The target was a disease resistance R13L4/SHOC-2-like LRR domain-containing protein from Phaseoleae, possibly a single domain of it: MANMKHLEVLQLGRWLHGSQKHHIEVRNEGFLKELKSQKNLKYLSLRGMSGISNLLNILQLERLETLDLKACHNLETLPNDISSLRNLRHLNLSDCYLLDKMPRGIEKLTELQELKGFVIGSHTKTACTISDLRNLEKLKQLSIHIASKAVVKEREFEGLKEMSALEYLKISWGTTETSYCDIEIILPPNLKKLHVKRIPENSIPEWLKPGKLPLVLNEL

The starting design was a 68-residue minibinder: MRVRIHLFMFGDFDSDVIIRVLRILAEVDARKHKTAEEMEREMKRALAARISPDDASETEVYVEEVPD

Predicted starting complex, target first:
């Protein structure tokens, strides 16, 4: 298929409220091969498309500023070549339940302003860590999912305090046998909103106690 | 005049339908148009004529004029 000169926004799958459906069945991924020629795309949403499993065809869309893969339930990996999307400002990986790590290369997306669905999972040796994101100077919104069987490195959160642009942070947990109360976290200095969901302990972690919260925090 | 095409497909579509919609719109995009409104009208007309009514009801295309 030839490049459509003016196609800049493509939204497939669920975009609007008004349906009870959470995802769209796509029996094959053949249309993704046709998308690689659409070089002027700036916005691509495949939200809720359960048949999406291979992203290699869209990594050539170097003008992308927004990539929304929320609820792509069969997506198992992101390739390291995600770093080729150098103009990316918004990346949404929320509810991609089969993802088990973030690939190295995410930390090279220097234009990134929003990263939703950063997963901490069980495969840590080749994974991008939260600390690796410390140089994303434009990142204002970050949401993190700590998977049920996550192996959280001692230094996973070490760089979080250096993320001075970060204004919104969400951390959600799956159930785990590992205690996270022993991991010391220092929140970003300019954080305005913190959302914490499903803390695995019944007591407030040390890093959430009032004396540890950033002075500018106005929503917990 | 510079324009931006927005394509939204909300339904449970096979890849074949997605590809067909993209091909129809690429044919219209390749033509010369006087205005963004004319381009959008031609795209909507082409979809209505060449895909099923059920598929058309879950597909929307908009053509936005953008500043240089």
């Amino acid at each position: 298929m030839a490049n459509m000169k003016h196609l800049e926004v493509l939204q497939l799958g669920r975009w609007l409220h008004g349906s009870q459906k959470h995802h769209i069945e796509v029996r094959n991924e053949g249309f993704l091969k046709e998308l690689k020629s659409q070089k002027n795309l700036k916005y691509l949403s495949l939200r809720g498309m359960s048949g999406i499993s291979n992203l290699l065809n869209i990594l050539q869309l170097e003008r992308l500023e927004t990539l929304d893969l929320k609820a792509c339930h069969n997506l198992e990996t992101l390739p390291n070549d995600i770093s080729s999307l150098r103009n990316l400002r918004h990346l949404n990986l929320s509810d991609c339940y089969l993802l088990d790590k973030m690939p190295r290369g995410i930390e090279k997306l220097t234009e990134l302003q929003e990263l939703k669905g950063f997963v901490i999972g069980s495969h840590t040796k080749t994974a991008c860590t939260i600390s690796d994101l410390r140089n994303l100077e434009k990142l204002k919104q970050l949401s993190i999912h700590i998977a049920s069987k996550a192996v959280v490195k001692e230094r996973e959160f070490e760089g979080l305090k250096e993320m001075s642009a970060l204004e919104y942070l969400k951390i959600s947990w799956g159930t785990t046998e590992t205690s996270y109360c022993d991991i010391e976290i220092i929140l970003p200095p300019n954080l305005k909103k913190l959302h914490v969901k499903r803390i695995p302990e019944n007591s407030i972690p040390e890093w959430l106690k009032p004396g540890k919260l950033p002075l500018v925090l106005n929503e917990l | 005049m510079r324009v931006r095409i927005h394509l939204f497909m909300f339904g449970d579509f096979d890849s074949d339908v997605i590809i067909r919609v993209l091909r129809i719109l690429a044919e219209v995009d390749a033509r010369k148009h006087k205005t963004a409104e004319e381009m959008e009208r031609e795209m909507k007309r082409a979809l209505a004529a060449r895909i099923s009514p059920d598929d058309a009801s879950e597909t929307e295309v908009y053509v936005e004029e953008v500043p240089d």

The site centered on a target strand running from V9 to L12, with the loops on either side and helical residues F31 and E34. The binder's first strand paired with this stretch through backbone hydrogen bonds from I5, L7 and M9. A binder loop then reached target R27 and N28, and the first helix lay across target F31, M1 and M4. All structures here were computed rather than measured, and each outcome reflects how a prediction model scored the interface.

The first candidate, R4Y/F13R/I19Q/D29K, scored far below the starting design. It had no reliable pose, leaving only the old contacts to reason from. Binder R4 had formed a salt bridge with target E8, I19 had packed against target F31 and E34, and D29 had hydrogen-bonded to target K5 and H6. Tyrosine cannot form that salt bridge and lysine reverses aspartate's charge, so several mutations could have contributed.

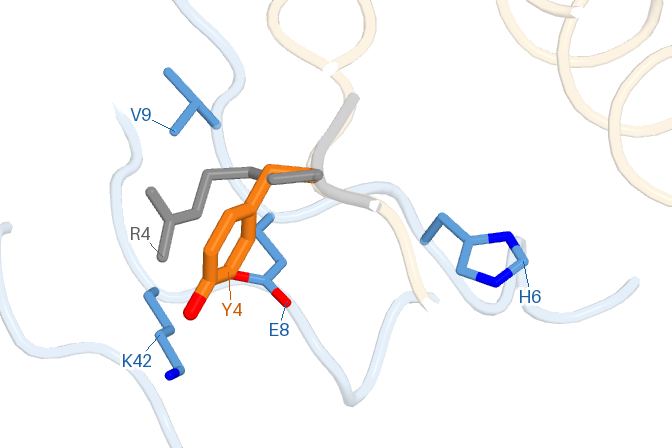
R4Y near target H6, E8, V9 and K42, overlaid on the earlier pose, with the old side chain gray, the new one orange and target residues blue. Throughout, dashed lines are the polar contacts of just the one model drawn; the description keeps to bonds found in a majority of the models.

R4L/F13Y/S15N/A26T was also far inferior by the score. The model could not place it with confidence. Leucine removed the charge facing target E8, while asparagine enlarged binder S15, which had hydrogen-bonded to target N28, G30 and F31. Threonine added a branched side chain against target M4. Their separate effects remained unknown.

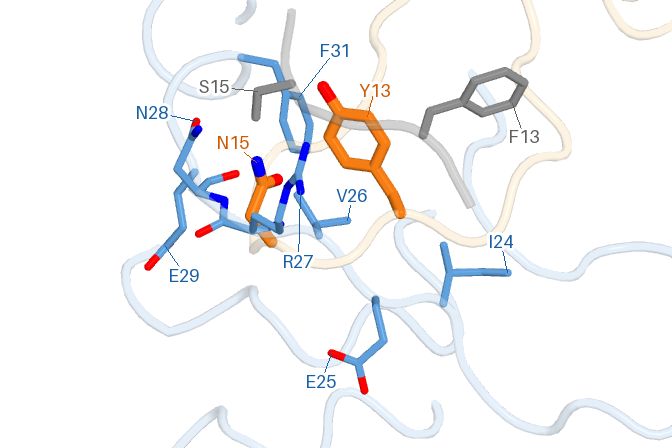
S15N and F13Y, overlaid on the earlier pose, beside target I24 through E29 and F31.

R4E/F10I/D14E/S15R was expected to reduce affinity sharply. Binder E4 now sat near target E8, putting like charges where a salt bridge had been. E14 lost the salt bridge to target R27 despite keeping its charge, and R15 rested on target N28 without serine's hydrogen bonds. I10 touched target Q11 instead of W15 and L16. The combined loss of polar pairings was a plausible cause.

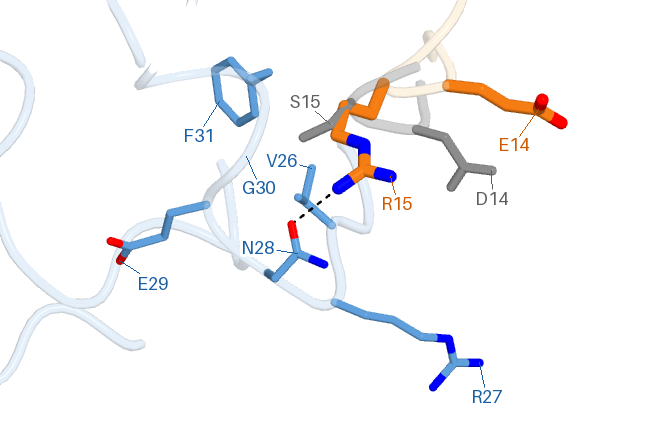
S15R and D14E beside target V26 through F31.

I19K/S57A scored below the starting design. Binder K19 still lay against target F31 and E34 and also reached G30, but it formed no salt bridge. Position 57 had no lasting target contact before or after, so the contacts offered no clear explanation.

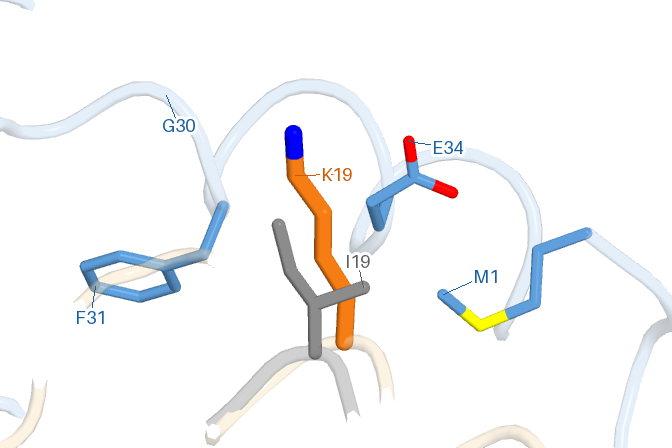
I19K with target M1, G30, F31 and E34.

With L22F/R23P, the score fell far below that of the start. Both original residues had packed against target M1 from the binder's first helix, and the candidate had no dependable pose. Proline lacks the backbone NH that a helix needs for hydrogen bonding and may have distorted this one, though the bulkier phenylalanine could also have mattered.

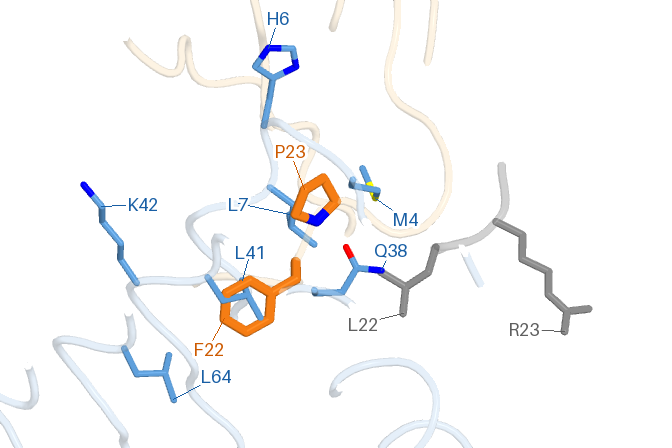
L22F and R23P, overlaid on the earlier pose, with target M4, H6, L7, Q38, L41, K42 and L64.

A large reduction in affinity was predicted for I5Y/L7F. The paired strands slipped by two residues: binder Y5 took over the backbone bonds to target V9 and Q11, and F7 took those to Q11 and G13. Binder I18 and L25 also lost their packing on target L12 and M4. The aromatic rings probably did not fit where the smaller side chains had met target L7 and L10.

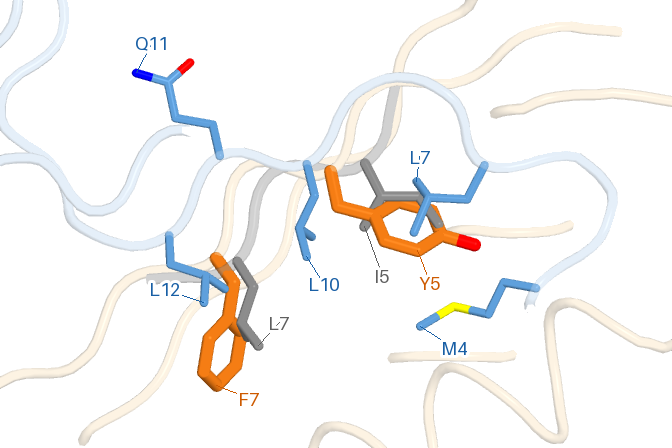
I5Y and L7F with target M4, L7, L10, Q11 and L12, the old binder overlaid on the new pose.

S15L/M39Y proved far inferior to the start by the score. Binder L15 touched target F31 but, lacking a hydroxyl, made none of serine's hydrogen bonds. Binder M9 also lost its backbone bond to target G13. Position 39 only grazed target H6 in either form, so a disturbance around the loop seemed the likelier cause.

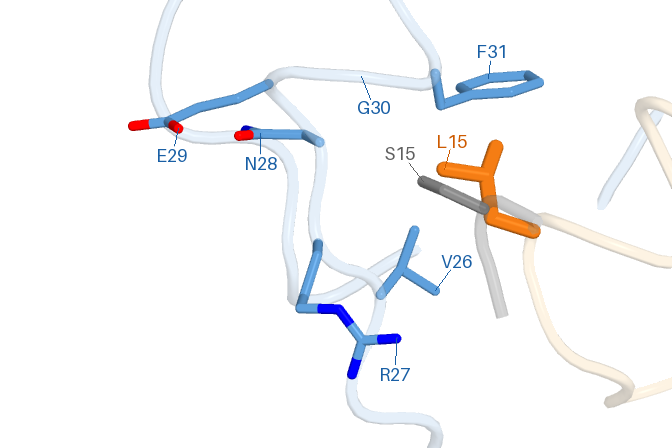
S15L beside target V26 through F31.

R4Y/M9H was expected to reduce affinity. Binder Y4 stayed against target E8 without the salt bridge. H9 only brushed target Q11 and L12, whereas methionine had packed on L12 and made backbone bonds to Q11 and G13. The strand pairing thus appeared weakened at both ends. No candidate had yet displaced the starting design.

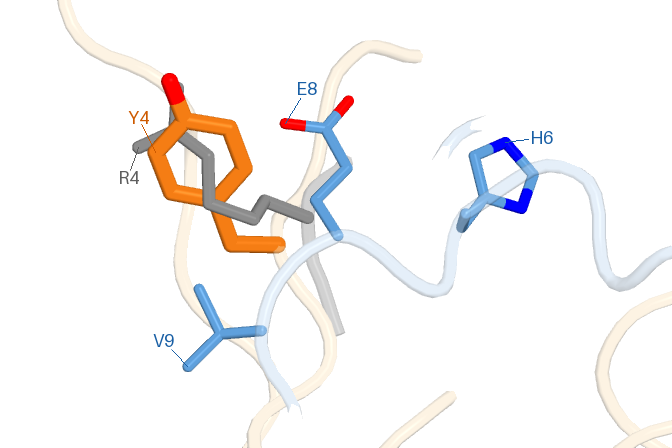
R4Y with target H6, E8 and V9.

R2K/I18L/I19K/V66L scored above the start and became the best design so far. Binder L18 moved off target L12 to pack against F31, E34 and L35, while K19 lay against E34. Binder F13, previously at the margin, now packed on target L12 and F31, and I5 gained target M4. Positions 2 and 66 made no lasting contact. Better hydrophobic packing may have outweighed the loss of binder S15's hydrogen bonds to target N28 and G30. I19K had also appeared in a lower-scoring candidate, which made I18L a tempting explanation, but it was never tested alone.

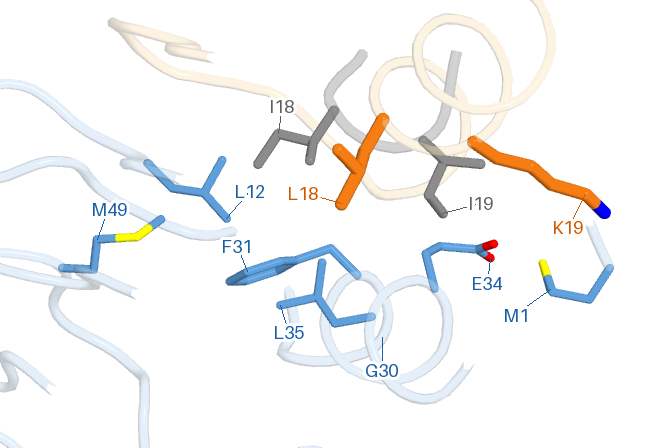
I18L and I19K with target M1, L12, G30, F31, E34, L35 and M49.

Added to this new background, L7F/L18F/L22K/D29H scored far below it. No convincing pose emerged. The phenylalanines demanded more room against target L10 and F31, while histidine replaced the aspartate that had hydrogen-bonded to target K5 and H6. K22 might have seemed suited to nearby target E34, but any benefit was hidden among the other changes.

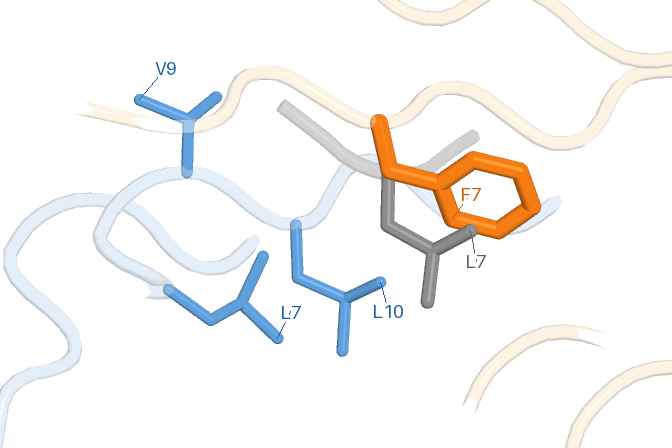
L7F with target L7, V9 and L10.

F10L/D12W was inferior by the score to the best design so far. Binder D12 had hydrogen-bonded to the backbone of target E25, whereas tryptophan merely skimmed I24 and E25. Position 10 touched target G13 and R14 only lightly with either side chain. The candidate seemed to have given up a polar contact without gaining useful packing.

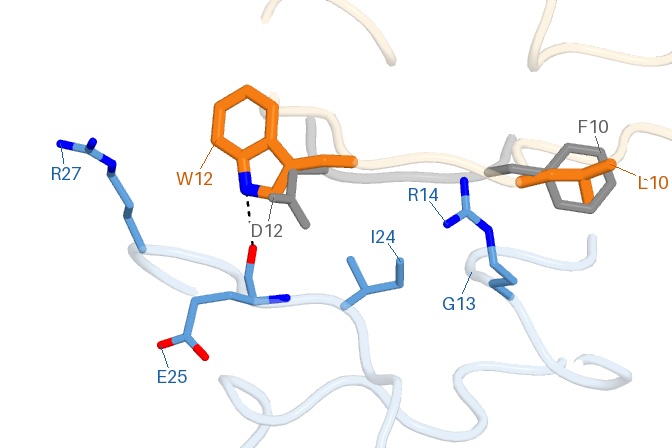
F10L and D12W with target G13, R14, I24, E25 and R27.

For V3N/L25F, the prediction was reduced affinity. Binder N3 still packed against target H6, and F25 against target M4. Elsewhere, binder K19 gained contact with target M1, and K2 came close to the like-charged target K42. That repulsion, or asparagine's poorer fit to a strand, may have contributed, but the contacts did not settle it.

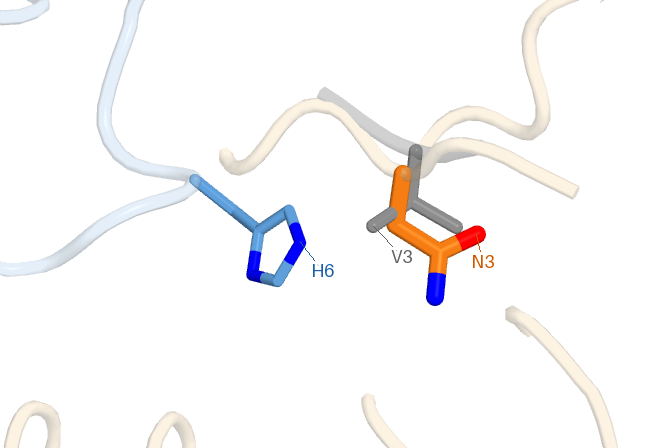
V3N beside target H6.

M9Y/A26G was expected to enhance affinity, and it was carried forward as the best design so far. Binder Y9 kept the backbone bonds to target Q11 and G13, although it no longer packed on L12. Binder F10 gained a backbone hydrogen bond to target R14, and both F10 and F13 now packed against target G13, while S15 left target F31. G26, like alanine before it, scarcely touched target M4. The gain plausibly came from closer seating of the loop after the strand, but neither mutation could be credited alone.

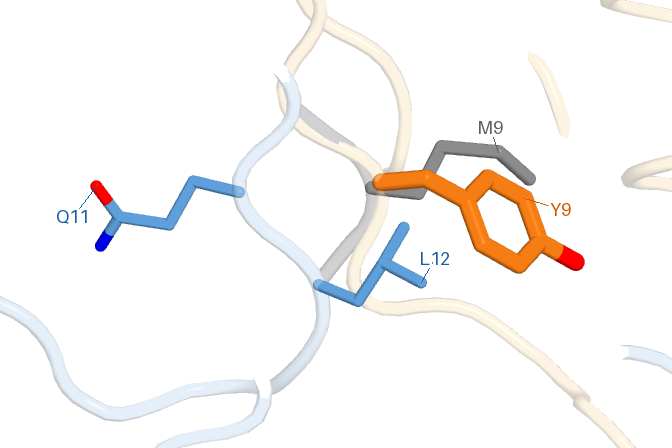
M9Y with target Q11 and L12.

F13A/G26F scored far below this updated design. Binder F13 had been nestled among target L12, G13, I24, V26, F31 and M49, and alanine reached only F31. Binder F10 lost its bond to target R14, and D14 its packing on target R27. F26 gained contact with target A2, N3 and M4, but binder I5 lost M4. Emptying the hydrophobic pocket was a likely cost, possibly compounded by crowding at position 26.

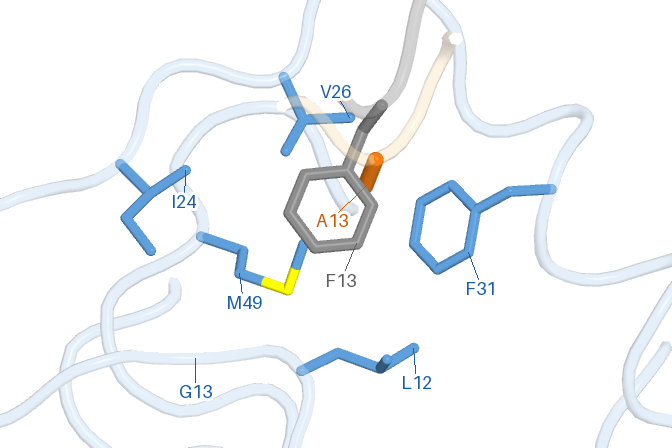
F13A with target L12, G13, I24, V26, F31 and M49.

F8L/L18M/K19P/L22H was predicted to reduce affinity greatly. Its pose was too uncertain to interpret. Binder F8 had rested on target Q11, L18 on L12 and F31, K19 on M1 and E34, and L22 on M1. Three mutations therefore altered the helix's contact face together, and the proline may also have bent it.

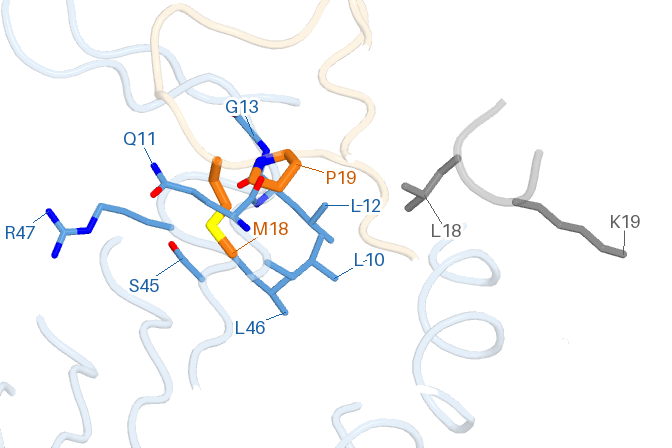
L18M and K19P, overlaid on the earlier pose, with target L10 through G13 and S45 through R47.

By the score, Y9F/D14S/D29P/E58Q was far inferior to the best design so far. Binder F9 packed on target L12 but lost the backbone bond to G13, and F10 lost its hold on target G13 and R14. S14 gave up the hydrogen bonds to target R27 and N28, P29 those to K5 and H6, and Q58 the salt bridge with R14. New contacts from binder D12 to target E25 and from S15 to F31 apparently could not offset losses spread across the site.

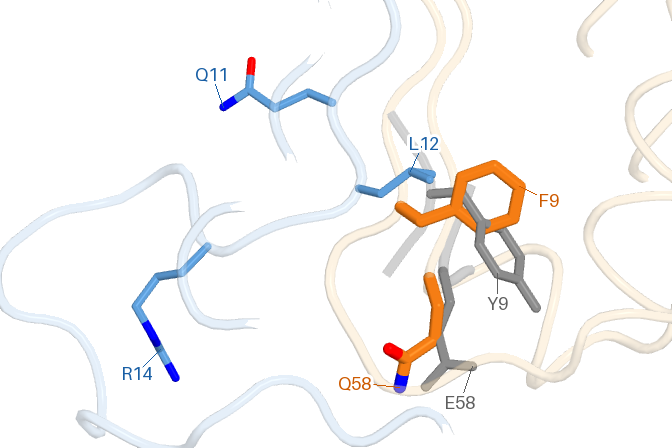
Y9F and E58Q with target Q11, L12 and R14.

The best design overall carried R2K/M9Y/I18L/I19K/A26G/V66L, scored far above the start and had a confidently predicted interface: MKVRIHLFYFGDFDSDVLKRVLRILGEVDARKHKTAEEMEREMKRALAARISPDDASETEVYVEELPD

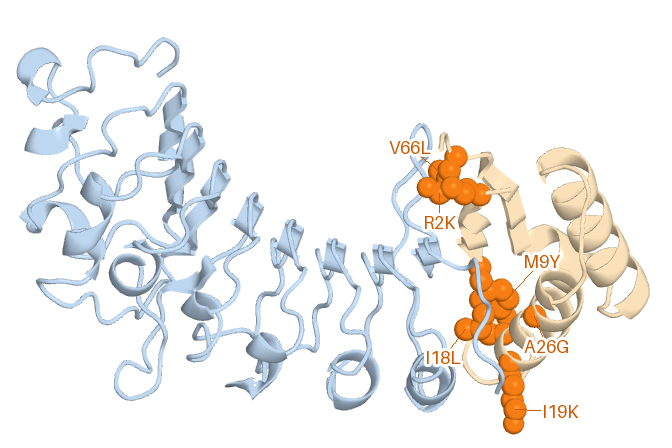
The final complex, with the target pale blue, the binder pale orange and side chains that differ from the start as orange spheres.

The predictions favored a binder strand held in register along target H6 to G13, with backbone bonds from positions 5, 7 and 9 and a further one from 10 to target R14. Aliphatic I5 and L7 suited this strand, and tyrosine was accommodated at 9. Beside it, the favored arrangement put aromatic F13 into the hydrophobic pocket around target L12, F31 and M49, with leucine at 18 alongside. Binder K19, L22 and L25 covered target M1 and M4, and position 26 stayed small.

Around this core, the predictions favored arginine at binder position 4 for target E8, aspartate at 14 for R27 and N28, aspartate at 29 for K5 and H6, and glutamate at 58 for R14. They disfavored candidates with aromatic rings at 5 or 7, larger residues at 15 or 26, alanine at 13, proline in the first helix, or lost polar pairings. Because every candidate combined mutations, these preferences were inferred from combinations rather than shown for single residues.